The target was the molybdopterin synthase sulfur carrier subunit from Betaproteobacteria.

Target sequence: MTFNFSGSLLRFVGYRRQLAYDASTLGNALNALFADYPELRELLMDQDFAFRRTMRLAINSEVIRGDISRPLTPNDSVEIMTAISGG

Starting minibinder sequence: DEFIDLKLFTDSNGHYYVFVSFLLVDENGNVLEELEQMIFLKELIKGTVKEVKKRIEKLIKKVKDPNFKKKSKKRAKKFIKRLKKIVANQ

Backbone model:
Amino acid sequence: MTFNFSGSLLRFVGYRRQLAYDASTLGNALNALFADYPELRELLMDQDFAFRRTMRLAINSEVIRGDISRPLTPNDSVEIMTAISGG
Amino acid sequence: DEFIDLKLFTDSNGHYYVFVSFLLVDENGNVLEELEQMIFLKELIKGTVKEVKKRIEKLIKKVKDPNFKKKSKKRAKKFIKRLKKIVANQ
């Protein structure tokens, strides 16, 4: 699976637009991402490991409800974006 | 460096979202200019077009400022062109 980053999140991933991980669920993919980029965990997630209301997720260009148990395939593309205008 | 994003998304209800981002960063990573918006298109289509037009006018005014960097002017003009195309297709 591949994460795709745009906008204000780019600075937290070293301005890399794509990161690939070998993970079978959204939650496992996120844990692998946060191991590489720990600052993202607090930015994206609350203390209960749920996406903050300021975030939007899309899988294959479809906006989803960020269910961390959601299965992923190797060809899945996950996009993470902010939902609130920055200044 | 400039990072420009214009991406279209949908949801399971058939609603459209447009992610619009223009980010200008110096060589040290400091953010010089930032525009970032997620636009929902179903119930506010005319209002969304009006909002996008207002942001286009702001960018045009900045591009005309002689203190605005020449390289950034070129990038901002490309971004304005893409926004105008989105508005025209609605």

All complex structures were predicted, and effects on binding were computed from them rather than measured.

## Mutant 1: F3V, E36L

The binder replacements F3V (strand 1) and E36L (strand 3) were disfavored by the calculation relative to the starting design, which remained the parent sequence (the best design so far). An aromatic ring and a negative charge were removed, but neither design could be placed reliably on the target, so contacts offered no explanation.

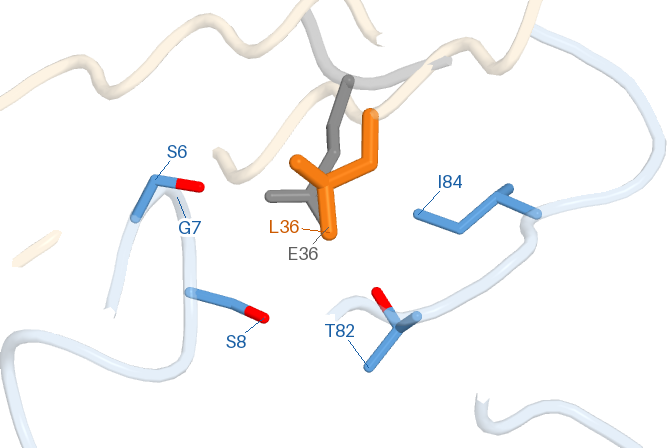
E36L near target S6, G7, S8, T82 and I84, with the old side chain gray, the new one orange and target residues blue. Here and below, any dashes link polar atoms that lie close in one sampled model; some don't hold up in repeat predictions, and the text doesn't count them.

## Mutant 2: F19I, R55H

Combining F19I (strand 2) with R55H (helix 1) underperformed in silico. Position 19 stayed hydrophobic but lost its ring, and position 55 lost most of its positive charge. The binding mode remained uncertain.

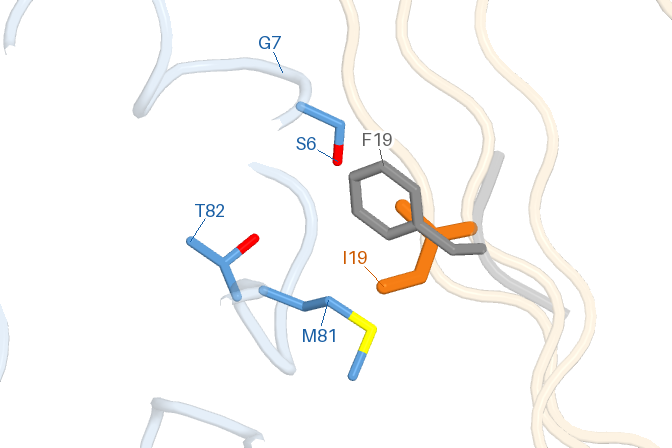
F19I beside target S6, G7, M81 and T82.

## Mutant 3: I4L, F19L

The calculation disfavored I4L (strand 1) with F19L. Like isoleucine, leucine put an aliphatic group in place of the ring at position 19, and again no dependable interface emerged.

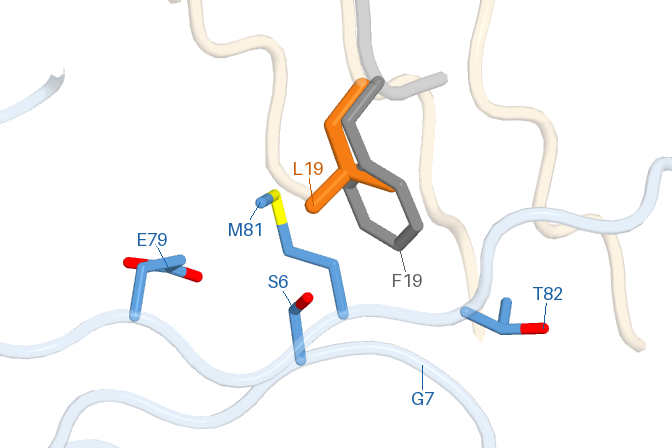
F19L with target S6, G7, E79, M81 and T82.

## Mutant 4: F19I, E36D

Paired with E36D, F19I underperformed the parent sequence in silico. Aspartate kept the charge at position 36 on a shorter side chain, but the complex was too uncertain to interpret.

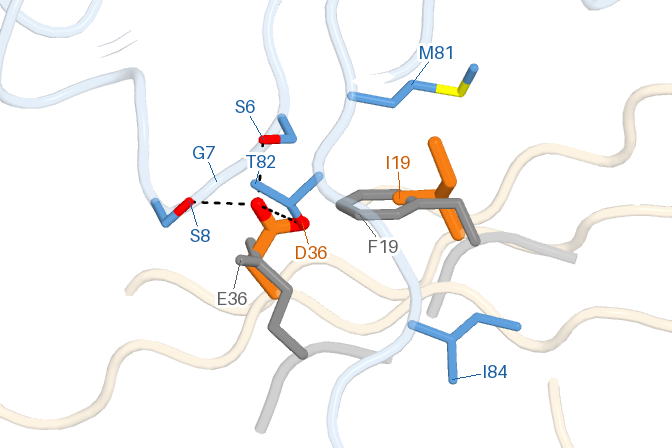
E36D and F19I among target S6, G7, S8, M81, T82 and I84.

## Mutant 5: K7D, Q37T

The mutant carrying K7D (strand 1) and Q37T (strand 3) was disfavored by the calculation. Reversing a charge and adding threonine, which generally suits strands, left the binder without a defined docking position.

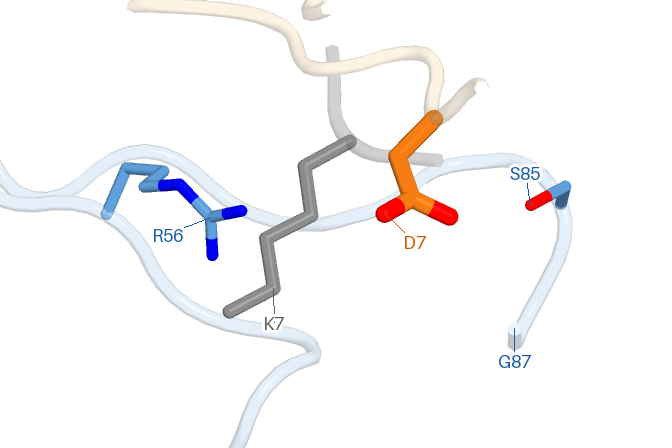
K7D with target R56, S85 and G87, the old binder superimposed on the new pose.

## Mutant 6: T10R, E36F

In silico, T10R (strand 1) with E36F underperformed. Both replacements added bulk, one cationic and one aromatic, but no trustworthy contacts were available to explain the result.

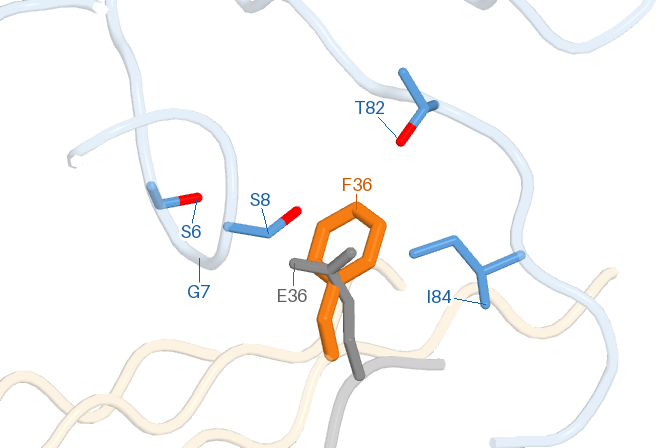
E36F near target S6, G7, S8, T82 and I84.

## Mutant 7: D5L, D11V

The strand 1 replacements D5L and D11V were disfavored by the calculation. Exchanging acidic side chains for hydrophobic ones did not settle the binder's placement, and the starting design was retained.

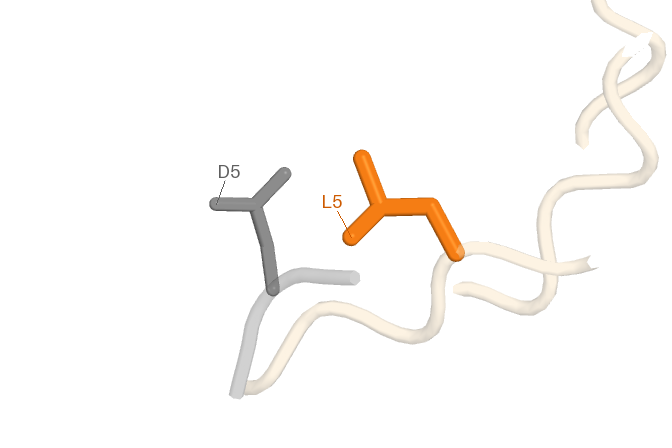
D5L, with the old binder overlaid on the new pose and no target residue near enough to draw.

## Mutant 8: F3Y, S72V

Together, F3Y and S72V (helix 2) outperformed the starting design in silico by a large margin and formed the new parent sequence. The binder now adopted a defined pose, with Y3 resting against target L10 and Y15, while V72 made no persistent target contact.

Tyrosine offers a ring suited to such nonpolar and aromatic neighbors, plus a hydroxyl that tolerates solvent. Valine may have acted through the binder's own fold, and the gain could not be assigned to either replacement alone.

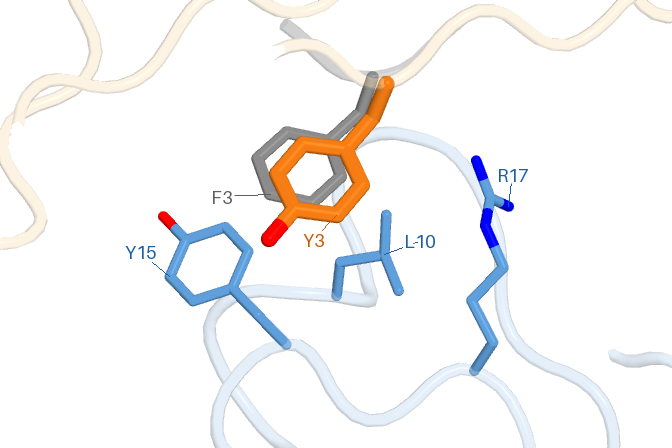
F3Y beside target L10, Y15 and R17.

## Mutant 9: T10M, S21T

Against the new parent sequence, T10M with S21T (strand 2) was disfavored by the calculation. Binder T10 had formed backbone hydrogen bonds with target S61 and V63, whereas M10 bonded only to V63. Binder T21 sat more firmly against target G7 than serine had, but F19 lost contact with target S6, and E36 lost its bond to the target S8 backbone. These losses may have outweighed the added packing.

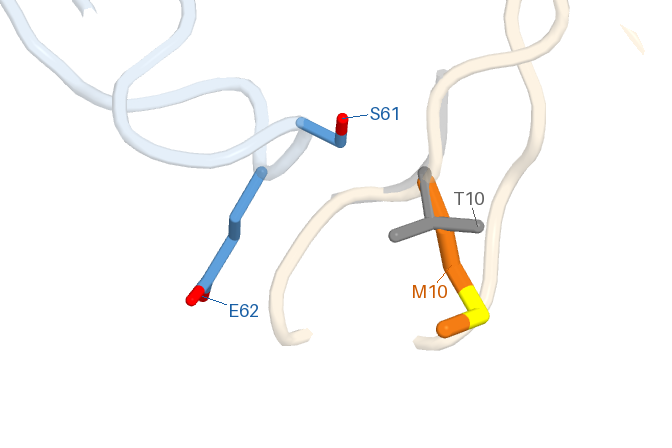
T10M next to target S61 and E62.

## Mutant 10: E36S, Q37H

The adjacent replacements E36S and Q37H underperformed in silico. Binder E36 had hydrogen-bonded to the backbone and side chain of target S8; the shorter serine bonded to the target T82 backbone instead. H37 grazed target A83, where glutamine had made no lasting contact. Losing the bonds to S8 was a plausible cost.

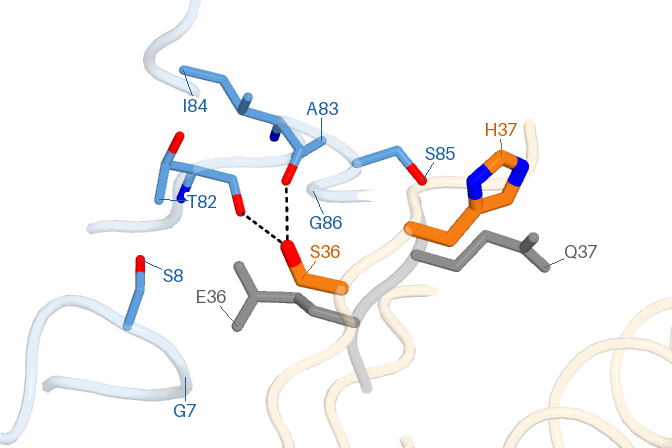
E36S and Q37H with target residues including S8, T82 and A83.

## Mutant 11: E34S, Q37L

The calculation disfavored E34S with Q37L, both in strand 3. Binder position 34 gave up its packing against target S8, while L37 gained contact with target G86. Either the lost contact or the new leucine could have been responsible.

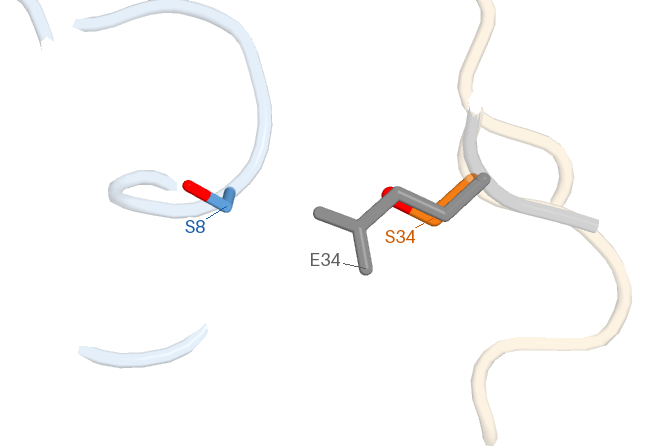
E34S near target S8.

## Mutant 12: Y3L, K7R

The mutant bearing Y3L and K7R underperformed severely in silico. Binder L3 still lay against target L10 and Y15. R7 kept the salt bridge to target E79 and avoided lysine's proximity to the like-charged target R17, but no longer packed against E79. These modest changes did not readily explain so large a drop, although the tyrosine ring or the slimmer lysine may have fitted better.

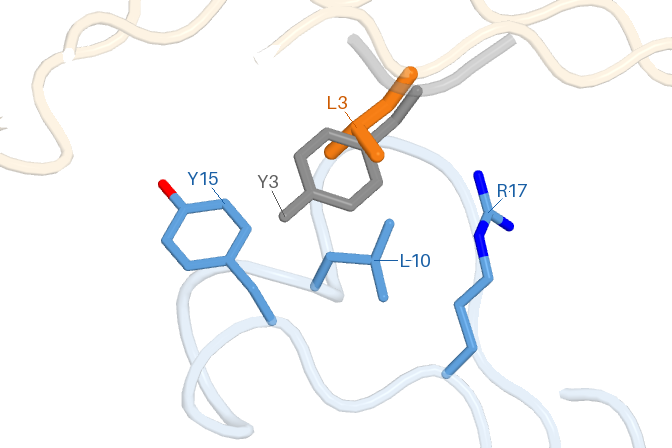
Y3L with target L10, Y15 and R17.

## Mutant 13: D5E, L59N

Introducing D5E and L59N (helix 1) was disfavored by the calculation. Binder D5 had touched target S6, hydrogen-bonded to the G7 backbone and formed a salt bridge with R17. The longer glutamate kept only the S6 contact, suggesting that reach mattered as well as charge. Binder K7 was no longer close to target R17, but this did not compensate. Neither residue at position 59 engaged the target, although a polar asparagine could have disturbed the binder's fold.

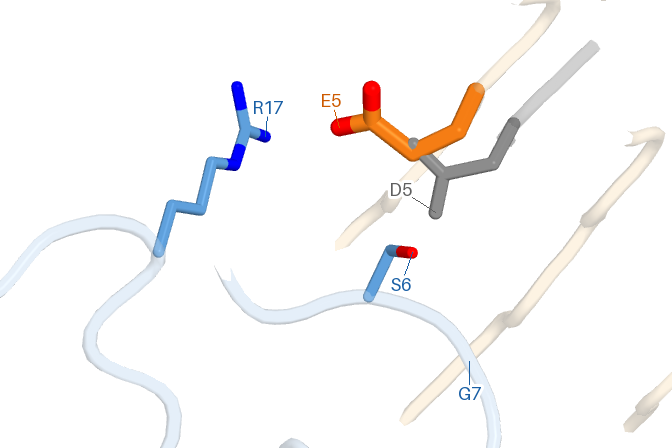
D5E beside target S6, G7 and R17.

## Mutant 14: T10I, L23R

The calculation strongly disfavored T10I with L23R (strand 2). Binder I10 preserved the backbone bonds to target S61 and V63. L23 had lightly touched target G7, L10 and Y15; arginine hydrogen-bonded to Y15 but brought its positive charge near target R11.

Binder Y3 and V25 both lost their packing on target Y15, which binder D1 now contacted, and Y3 engaged target G7 and S8. Repulsion and disruption of this nonpolar patch were the likely causes.

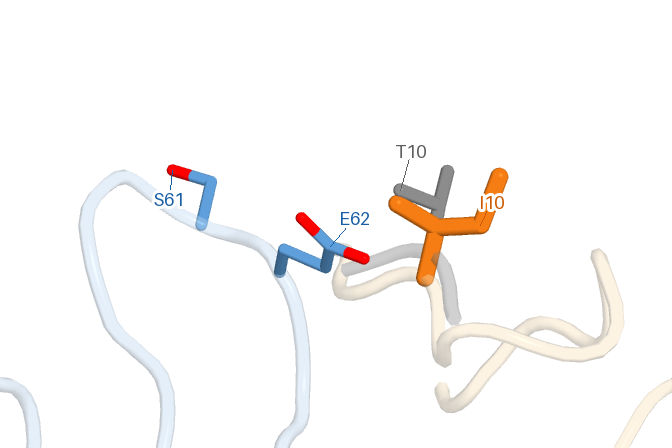
T10I next to target S61 and E62.

## Mutant 15: E36K, L59F

E36K combined with L59F underperformed by a wide margin in silico. Binder K36 kept a hydrogen bond to target S8 and gained packing and a backbone bond with target G86, which F59 also brushed. However, the bond to the S8 backbone disappeared, as did the contact of binder M38 with target R56. Lysine's inability to accept side-chain hydrogen bonds may have contributed, as may the added bulk at position 59.

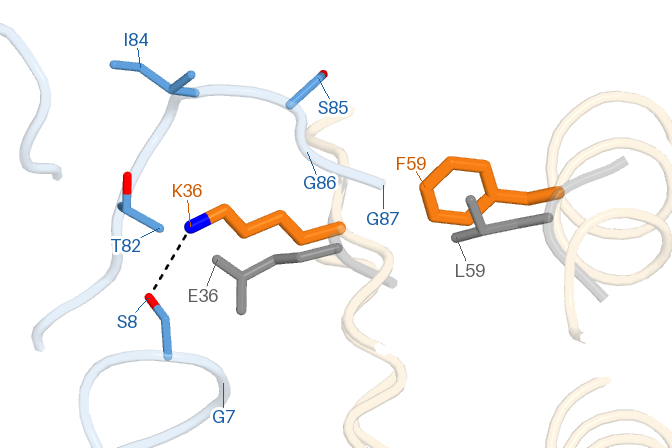
E36K and L59F with target residues including S8, T82 and G86.

## Mutant 16: S12K, F19Y

The loop replacement S12K together with F19Y was favored by the calculation, and both entered the parent sequence. Binder K12, like serine, only skimmed target E62, and Y19 retained phenylalanine's packing against target S6 and M81. The contacts therefore did not explain the gain. Longer-range attraction to E62, or a hydroxyl suited to a partly polar surface, might have helped.

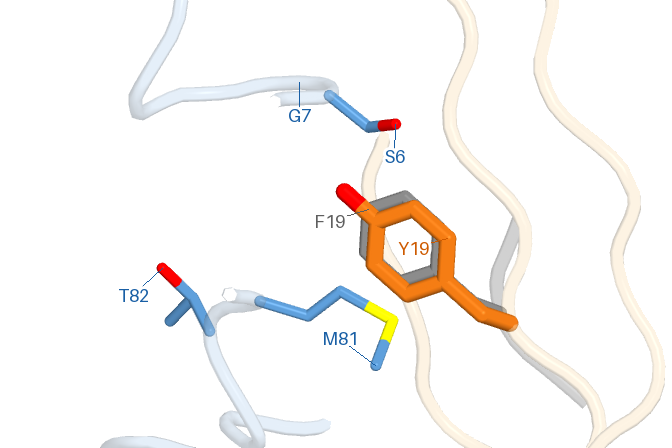
F19Y beside target S6, G7, M81 and T82.

## Mutant 17: K7Y, E34D

K7Y with E34D was heavily disfavored by the calculation. In the updated parent sequence, K7 hydrogen-bonded to target S6 and formed a salt bridge with target E79; the neutral tyrosine lost both and only grazed target S6 and R17. Binder D34 kept a salt bridge that E34 now made with target R11, but lost the packing against target S8. The missing lysine interactions seemed the likelier cause.

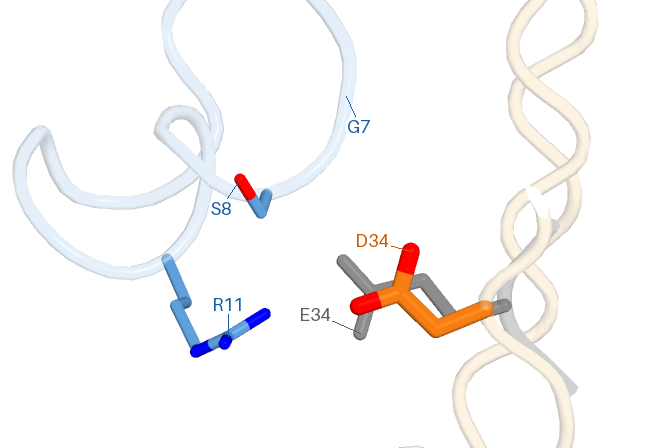
E34D near target G7, S8 and R11.

## Mutant 18: I4M, G29Q

The mutant with I4M and the loop replacement G29Q roughly matched the parent sequence in silico and was not carried forward. Binder position 4 stayed in marginal contact with target R17. Position 29 traded a backbone hydrogen bond to target Y15 for packing against it, possibly an even exchange.

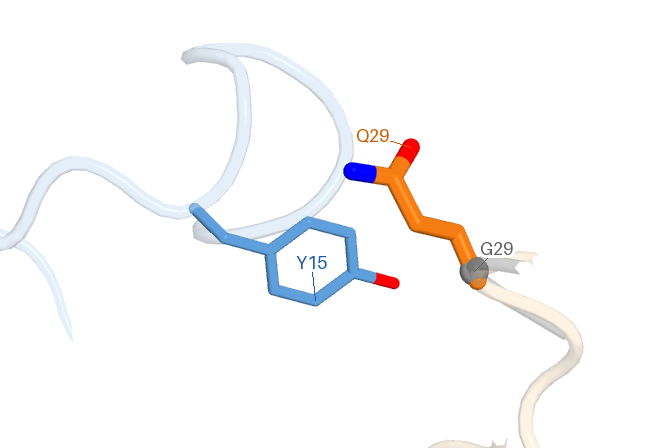
G29Q beside target Y15.

## Mutant 19: L6Q, E34S

L6Q (strand 1) with E34S outperformed the parent sequence in silico, and both were kept. Neither residue at binder position 6 contacted the target steadily. S34 gave up the salt bridge to target R11 and only lightly touched target S8, G86 and G87, so contacts did not account for the gain. Because E34S had been disfavored alongside Q37L, the difference probably lay in the accompanying replacement or the changed parent sequence.

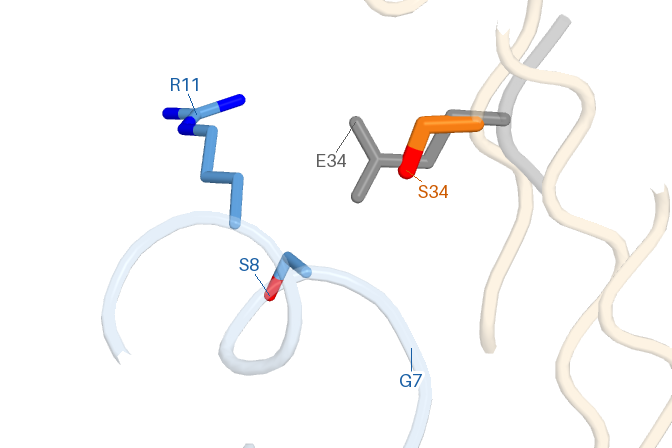
E34S with target G7, S8 and R11.

## Final design and target preferences

Mutant 19 was the best design overall, carrying F3Y, L6Q, S12K, F19Y, E34S and S72V. It far outperformed the starting design in silico and had a confidently predicted interface.

Final sequence: DEYIDQKLFTDKNGHYYVYVSFLLVDENGNVLESLEQMIFLKELIKGTVKEVKKRIEKLIKKVKDPNFKKKVKKRAKKFIKRLKKIVANQ

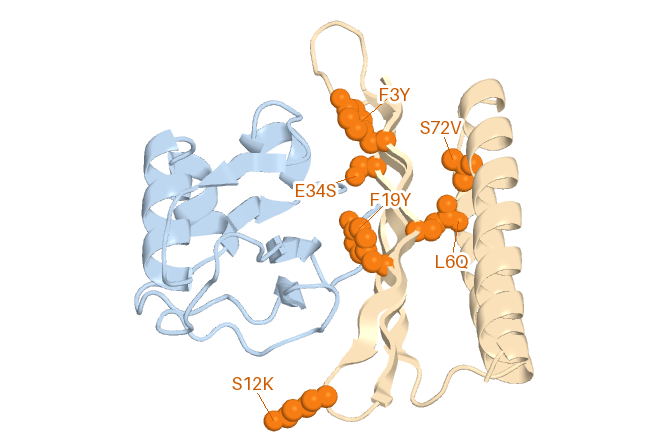
The final complex, with the target pale blue, the binder pale orange and side chains differing from the start as orange spheres.

The predictions favored a binder whose strands covered two largely nonpolar patches. Binder Y3, L23 and V25 met the patch at target L10 and Y15. The aromatic F9, Y17 and Y19, together with M38, covered the surface around target V63 and M81, while binder L35 rested on target G87.

The favored polar side chains were a short acid at binder position 5 for target R17, lysine at 7 for target E79 and S6, and glutamate at 36 for target S8. The backbones of binder T10, G29 and E36 added hydrogen bonds to target S61 and V63, to Y15, and to G86, respectively. A salt bridge to target R11 appeared dispensable.

The predictions argued against arginine at binder position 23 near target R11, leucine at 3, a longer acid at 5, arginine or tyrosine at 7, methionine at 10, and serine or lysine at 36. Because every mutant carried paired replacements, these preferences for individual positions remained inferences.